Changing a nanobody against the Burkholderia cenocepacia glycine cleavage system H protein

The starting design was a 125-residue nanobody with no reliably predicted position on its target, the glycine cleavage system H protein of Burkholderia cenocepacia. None of these binders was made or tested, so all structures and binding effects are computed.

Target sequence: MSNVPADLKYTDEHEWIRTEADGTLTVGITDHAQSTLGDIVFLELPEVGKSVNAGDAVGVVESVKAASDIYSPVSGEVVAVNEAATDAPEEVNGDAYGVWLFKIKLAAGASTDKLIDADAYSKLID

Starting nanobody: EVQLVESGGGLVQPGGSLTLSCAASGFTVSEKIMAWYRQAPGKKRELVAGITKSGSAKYMDSVKGRFTISRDNAKNSVYLQMNSLRAEDTAVYYCATMIRDPFRIRHLGSWERLWGQGTLVTVSS

A model of the two together, with the target as the first chain:
């Protein structure tokens, strides 16, 4: 049903993660999440420079009918946020995997144990 | 007890101005996204403006440049300044926020919308 790209990692809280060439983690919400929430009207994203722990509620996605927390998938520092997404949050509905939300620099020694592959995530949402 | 109480609605001529107020109790307005919605007769309730926890404001296209949302943390209140009012702005205006449902924490859509009772704005000659 939902598109789940095979080359990404996921959380059980409906975030997707792409590891960039420089080791930075790019984070967004899955196609399943945007579809379940409906038309997105607001995004609140963390501030650049903020230190976060894995599992922290770091943002909010709000649709016309519902809202959910956005959780950090790892411990680290927020190094970028997608200001274009906050300006036009409905773009997430059209391309959940292209419209990233924030980027994290993984803390030294931080665990990535919460990250699951596409097959595991597909079974979680099935 | 969590409440939102709107005020400031009334009858105004086209081109006029009104300021709507939303007093919040039971939570701090700076800790939540706060929004104004409106519902015209026979239409669905629609988002008008919102203000994030950081203070960034968003507006629907038809009100950009005419309406301003603001927040006063000391009074725990949110305002909607409405200028250059038009007949199509006639609606009941609602202050709104999202609160978590403690029985549904960590589910998608686990937040519940809290509404005030609304304040009527009529724009008529």
């Amino acid at each position: 049903m939902s598109n789940v790209p095979a080359d990404l990692k996921y959380t059980d809280e409906h975030e997707w993660i792409r590891t960039e060439a420089d080791g930075t983690l790019t984070v967004g919400i899955t196609d399943h999440a945007q579809s379940t929430l409906g038309d997105i009207v607001f995004l609140e994203l963390p501030e650049v420079g903020k230190s976060v722990n894995a599992g922290d509620a770091v943002g909010v996605v709000e649709s016309v009918k519902a809202a959910s927390d956005i959780y950090s998938p790892v411990s680290g520092e927020v190094v970028a946020v997608n200001e274009a997404a906050t300006d036009a949050p409905e773009e997430v509905n059209g391309d959940a995997y292209g419209v990233w939300l924030f980027k994290i620099k993984l803390a030294a020694g931080a665990s990535t144990d919460k990250l699951i592959d596409a097959d595991a995530y597909s079974k979680l949402i099935d | 007890e969590v409440q939102l109480v709107e005020s400031g609605g009334g009858l105004v001529q086209p081109g006029g101005s009104l300021t709507l107020s939303c007093a919040a109790s039971g939570f701090t307005v700076s800790e939540k996204i706060m929004a104004w919605y409106r519902q015209a007769p026979g239409k669905k309730r629609e988002l008008v403006a919102g203000i994030t926890k950081s203070g960034s404001a968003k507006y629907m296209d038809s009100v950009k440049g005419r309406f301003t949302i603001s927040r006063d943390n000391a009074k725990n209140s949110v305002y909607l300044q409405m200028n250059s009012l038009r007949a199509e702005d006639t609606a009941v205006y609602y202050c709104a926020t999202m609160i978590r449902d403690p029985f549904r924490i960590r589910h998608l859509g686990s937040w519940e919308r809290l509404w005030g009772q609304g304040t009527l704005v009529t724009v008529s000659s």

Numbering is sequential along each chain, rather than by an antibody scheme. Every change was made in the binder, and each variant was built on and compared with the best design so far, called the reference.

The first variant was G109L, at a CDR3 glycine whose contacts could not be assigned. Its predicted interface was about equal to that of the reference. The binder still had no clear placement, and glycine stayed.

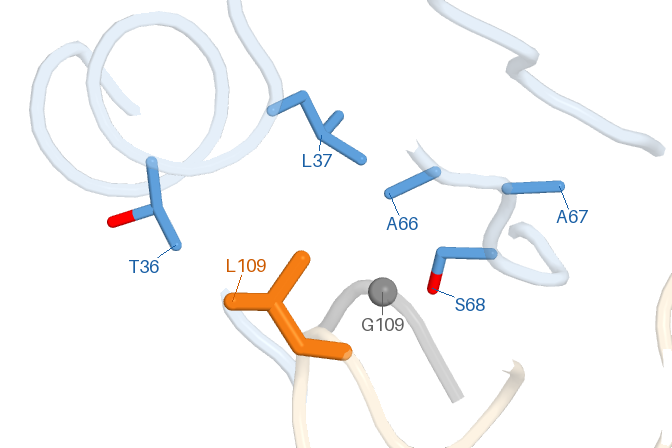
G109L near target Thr36, Ala67 and Ser68, with the old residue gray, the new one orange and the target blue. These views use one predicted model apiece and draw its polar contacts as dashes; the discussion ignores those that don't recur across predictions.

T52I replaced a CDR2 threonine, also without assignable contacts. Binding-wise, the variant was predicted to be improved, and it became the reference. The binder now had a defined position, with its Ile52 against target Phe42 and Glu44. A more hydrophobic side chain probably suited the phenylalanine ring.

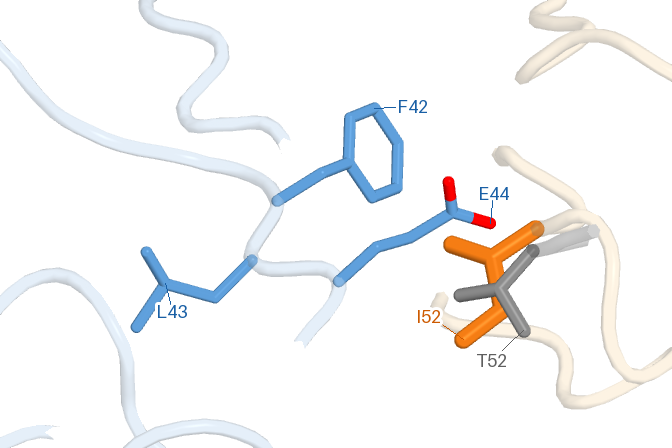
T52I beside target Phe42, Leu43 and Glu44.

R106S and W111Y came together in CDR3. Arg106 had formed a salt bridge with target Glu13, while Trp111 lay against target Val60 and Ala67 through Asp69. Predicted binding moved in neither direction, and the pair was set aside. Ser106 held no lasting contact and Ile52 lost its packing, but Tyr111 hydrogen-bonded to target Asp69. Gains and losses may have cancelled.

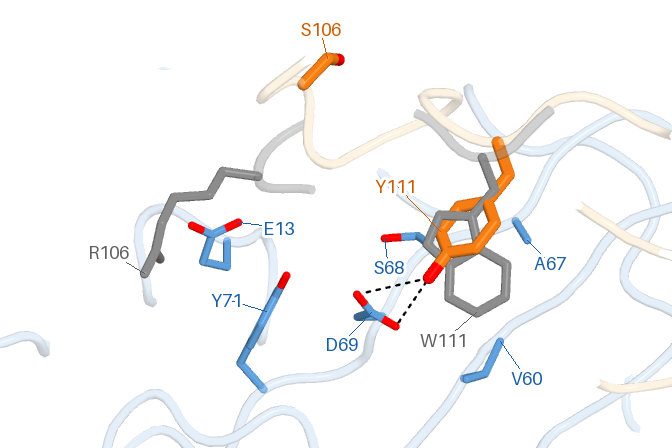
W111Y and R106S with target Glu13, Val60 and Asp69.

R106D reversed the charge facing target Glu13, and G109L replaced a glycine whose backbone now bonded to target Ser68. The modelled interface was worse than that of the reference. Leu109 reached target Thr36, but Asp106 had no stable partner. Repulsion between the two acids is plausible, though the leucine may have contributed.

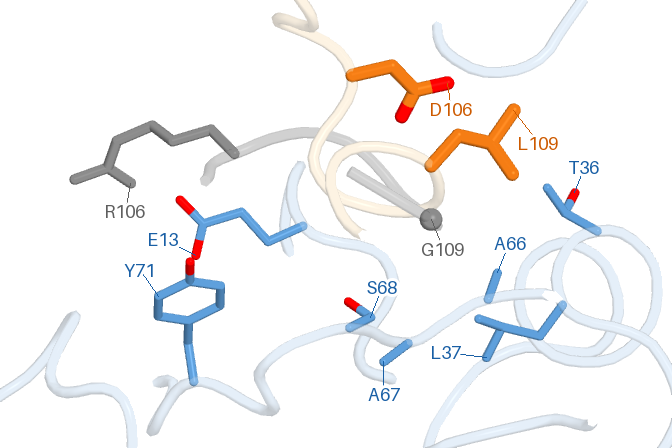
G109L and R106D with target Glu13, Thr36 and Ser68.

Next came S56R, K58R and W111Y. In CDR2, Ser56 had no regular partner and Lys58 rested on target Phe42, while Trp111 covered target Val60 and Ala67 through Asp69. Binding was predicted to improve, and all three were carried forward.

Arg56 formed salt bridges with target Glu83 and Asp87 and leaned on Thr86. Arg58 lay against target Phe42 and Pro89, paired with Glu90 and bonded to the Val41 backbone. Tyr111 hydrogen-bonded to target Asp69 and, backbone to backbone, to Ala67. The long, positive arginines probably suited these acidic helical residues, but no change can be credited alone.

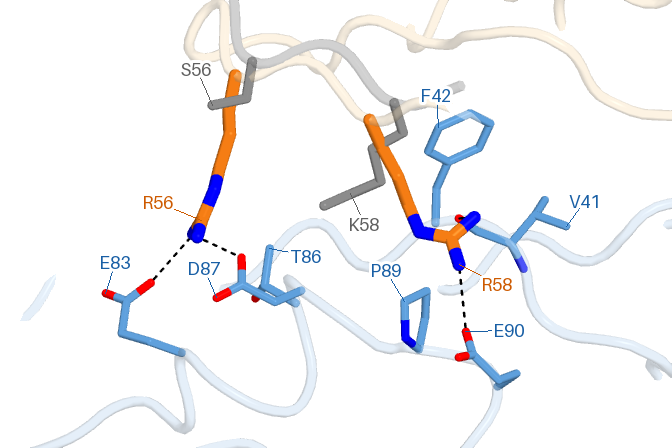
K58R and S56R with target Phe42, Glu83, Asp87 and Glu90.

K53R altered a CDR2 lysine that met target Glu44 through packing and a backbone hydrogen bond. The prediction for binding stayed level, so lysine remained. Arg53 added a salt bridge to that glutamate while binder Arg56 lost one to target Asp87, possibly an even trade.

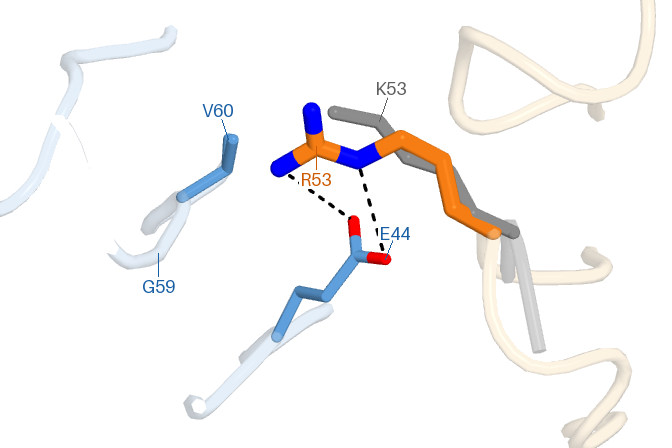
K53R near target Glu44, Gly59 and Val60.

R104Y, R106N and Y111Q were combined in CDR3. Arg104 had no consistent contact, Arg106 engaged target Glu13 and Tyr71, and Tyr111 lay along target Ala67 through Asp69. The computed interface fell below that of the reference. Tyr104 found no partner, Asn106 only grazed the target, and Gln111 held target Ala67 but neither Ser68 nor Asp69. Losing both a salt bridge and the ring's packing probably mattered.

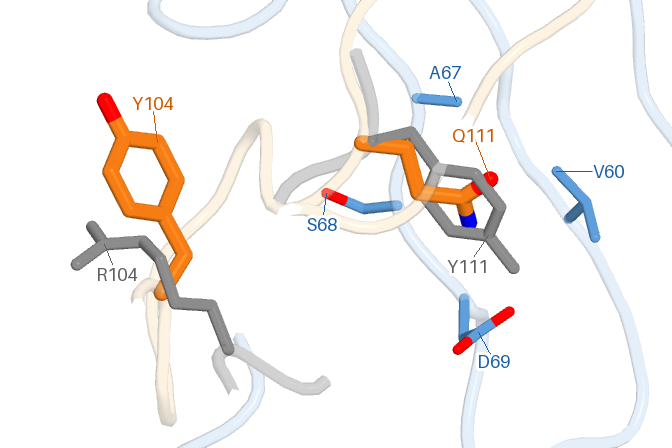
Y111Q and R104Y with target Ala67, Ser68 and Asp69.

S54N changed a CDR2 serine that just brushed target Glu44. Binding-wise, the variant was predicted to be unchanged and was not kept. Asn54 only skimmed target Glu44 and Glu47, suggesting a peripheral position.

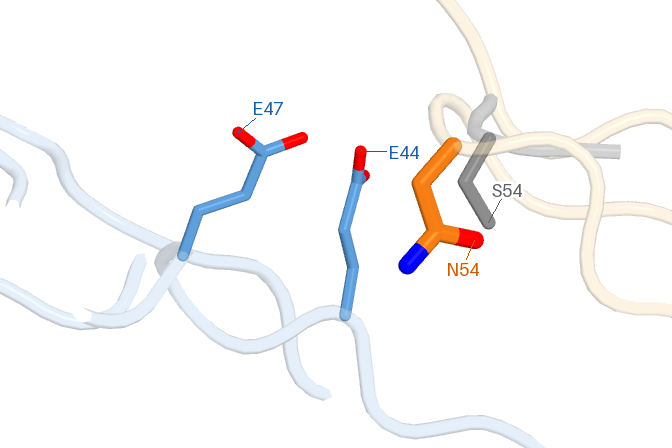
S54N near target Glu44 and Glu47.

I33R, R106A and Y111W followed. Ile33 in CDR1 had sat against target Phe42, Val60 and Glu62, while Arg106 paired with target Glu13 and Tyr111 bonded to target Asp69. The predicted direction for binding was downward. The binder could no longer be placed reliably, so its contacts offer no explanation, although a charge on the hydrophobic patch is one suspect.

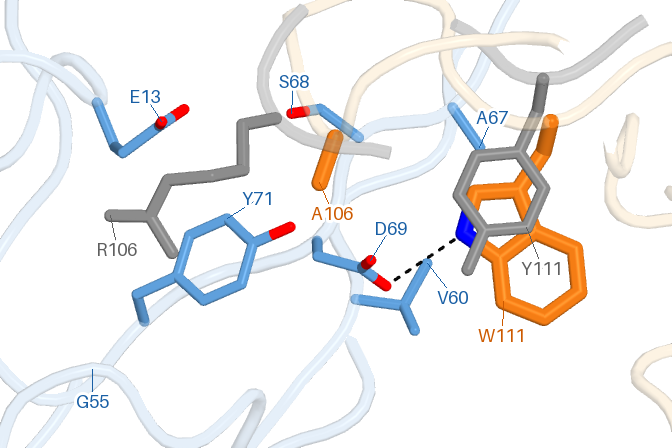
Y111W and R106A with target Glu13, Asp69 and Tyr71.

Another variant joined G50Y, I52V and I105L. Gly50 in CDR2 had lightly touched target Phe42, Ile52 rested on target Phe42 and Glu44, and Ile105 in CDR3 grazed target Tyr71. The predicted interface was far worse than that of the reference. No dependable arrangement emerged, and this variant alone could not separate the three effects.

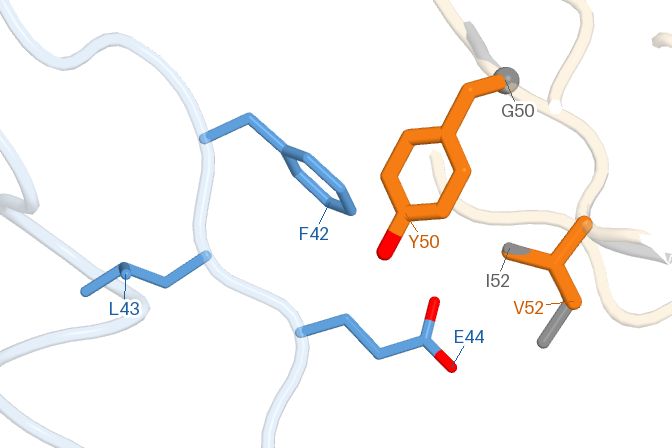
I52V and G50Y near target Phe42 and Glu44, with the old binder laid onto the new pose.

G50Y was then tried alone, at the same glycine beside target Phe42. Binding was predicted to be severely impaired. Again the binder had no clear placement, so this change was enough to disrupt the modelled complex. There was probably no room for a tyrosine ring.

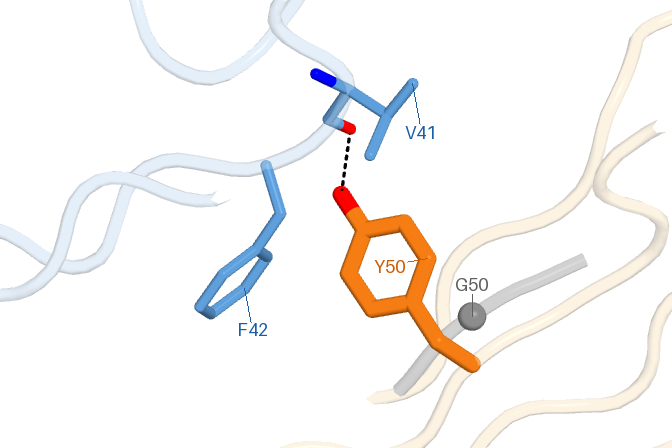
G50Y beside target Val41 and Phe42.

M98W enlarged a CDR3 methionine lying against target Glu62, Ala66 and Ala67. Expected binding showed no real shift, and methionine stayed. Trp98 kept those contacts, hydrogen-bonded to target Glu62 and reached Lys65. Binder Arg106 and Leu108 lost some packing, which may have offset the gain.

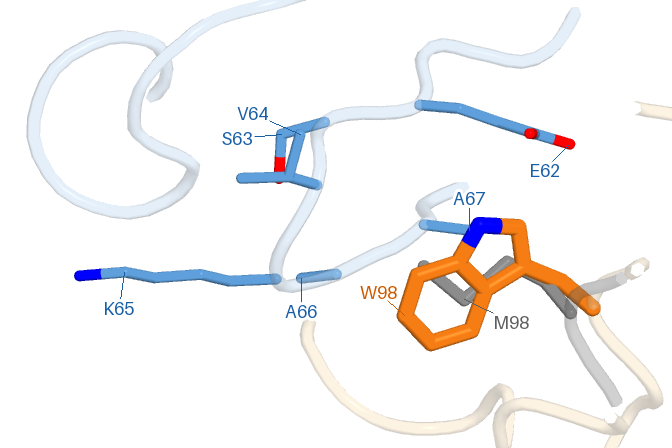
M98W with target Glu62, Lys65, Ala66 and Ala67.

K53S was paired with H107R. Lys53 had packing and a backbone hydrogen bond with target Glu44, while His107 in CDR3 scarcely reached target Ser68. The modelled interface was better than that of the reference, and both changes were kept. Ser53 retained the backbone bond and added a hydrogen bond to target Glu44, which binder Ile33 now touched too. Arg107 remained marginal. The contacts point to the small hydroxyl side chain, but extra positive charge near an acidic target could also have helped.

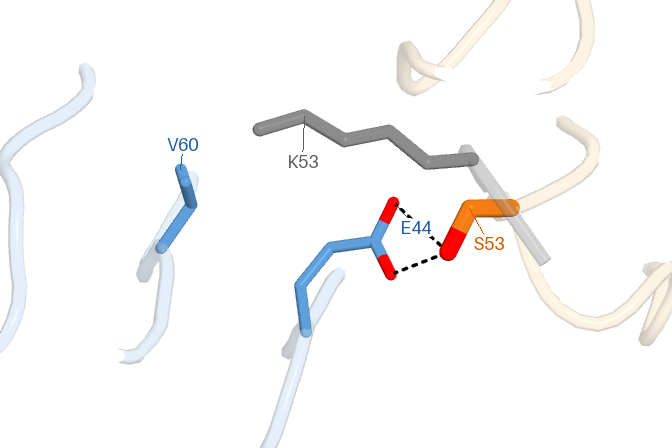
K53S near target Glu44 and Val60.

S53R and R56I replaced the serine bonded to target Glu44 and the arginine bridging target Glu83 and Asp87. Predicted binding went down. Arg53 formed a salt bridge with target Glu44, but Ile56 made no lasting contact, and binder Ile52 came off target Phe42. The new charge pair apparently could not cover the losses.

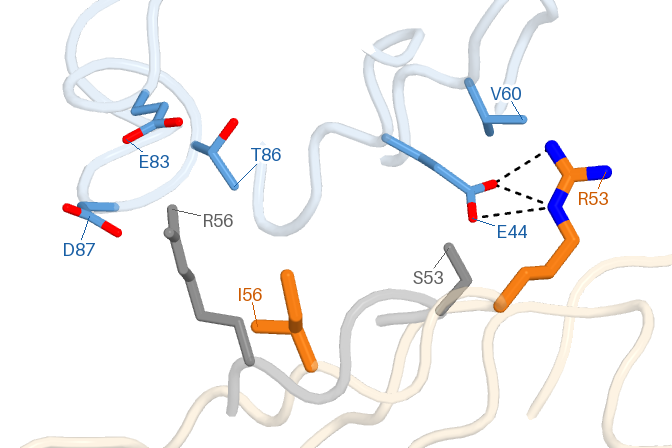
S53R and R56I with target Glu44, Glu83 and Asp87.

I33M changed the isoleucine now resting on target Phe42, Glu44 and Val60. The computed interface was far poorer than that of the reference, and the binder lost its defined position. Since methionine is also hydrophobic, the compact, branched shape of isoleucine probably mattered.

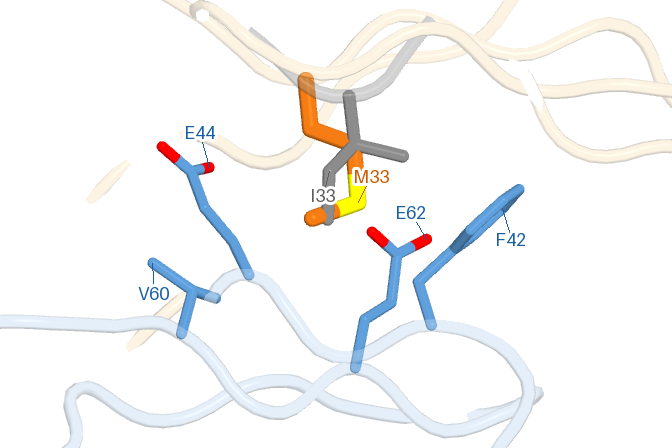
I33M with target Phe42, Glu44, Val60 and Glu62.

S53R was next combined with R104Y. Ser53 had bonded to target Glu44, and Arg104 now brushed target Ala57 and Tyr71. Binding-wise, the variant was predicted to be impaired. Arg53 again paired with the glutamate, Tyr104 had no steady partner, and binder Gly109 lost its backbone bond to target Ala67. Serine may fit position 53 better, although removing the charge at 104 could also be responsible.

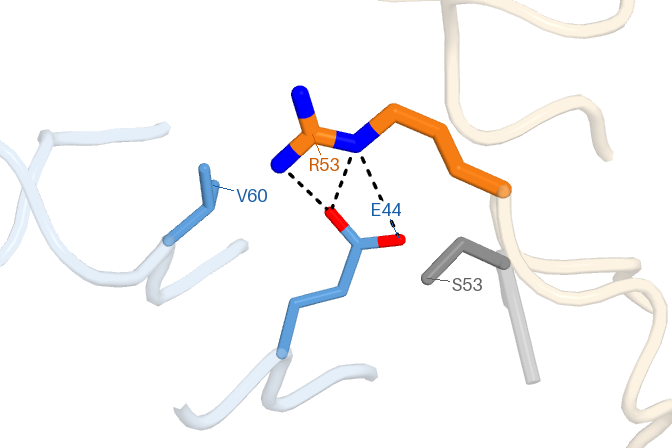
S53R near target Glu44 and Val60.

L108N and R113G both fell in CDR3. Leu108 had nestled against target His14, Ala33 and Thr36, while Arg113 paired with target Glu62 and bonded to the Val64 backbone. The expected direction for binding was downward. Asn108 hydrogen-bonded to target Ser68, Gly113 held nothing, and binder Ile52 and Arg58 left target Phe42. The new polar bond was probably a poor exchange for hydrophobic packing and a salt bridge.

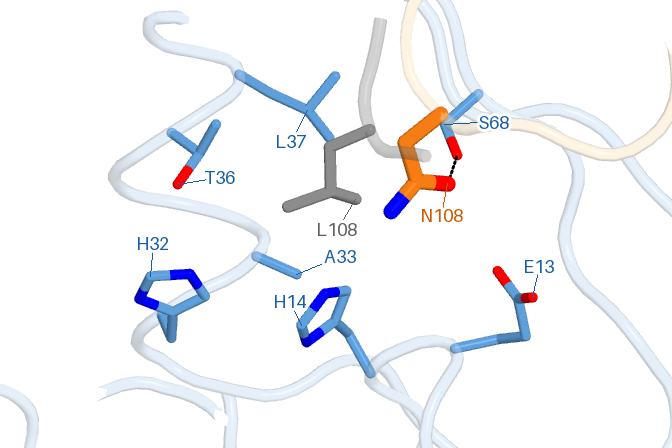
L108N with target His14, Ala33, Thr36 and Ser68.

The best design overall carried T52I, K53S, S56R, K58R, H107R and W111Y. Its predicted binding was far better than that of the start, with moderate confidence in the modelled interface.

Final sequence: EVQLVESGGGLVQPGGSLTLSCAASGFTVSEKIMAWYRQAPGKKRELVAGIISSGRARYMDSVKGRFTISRDNAKNSVYLQMNSLRAEDTAVYYCATMIRDPFRIRRLGSYERLWGQGTLVTVSS

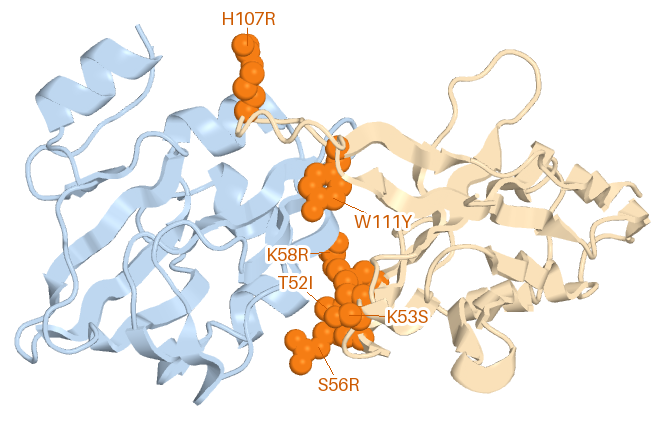
The whole final complex, with the target pale blue, the binder pale orange and side chains that differ from the start as orange spheres.

Against this target, the predictions favor a snug hydrophobic patch surrounded by partners for acidic residues. Binder Ile33, Ile52 and framework Leu47 gather around target Phe42, with glycine at binder position 50 apparently leaving room. Ile33, Gly50 and Ile52 have the firmest support, because single changes isolated them.

Around that patch, the models favor binder arginines at 56 and 58 for target Glu83, Asp87 and Glu90, and at 100, 106 and 113 for target Asp69, Glu13 and Glu62, respectively. They also favor hydroxyls from binder Ser53 and Tyr111 for target Glu44 and Asp69, hydrophobic side chains at binder 98 and 108, and backbone bonds from binder 109 through 111 to target Ala67. These preferences rest mostly on contacts and combined changes, so they are less certain.

The predictions argue against tyrosine at binder position 50, replacing the branched Ile33, and removing the arginines that meet target acids. An added contact, as with K53R or M98W, brought no predicted benefit when others were lost alongside it.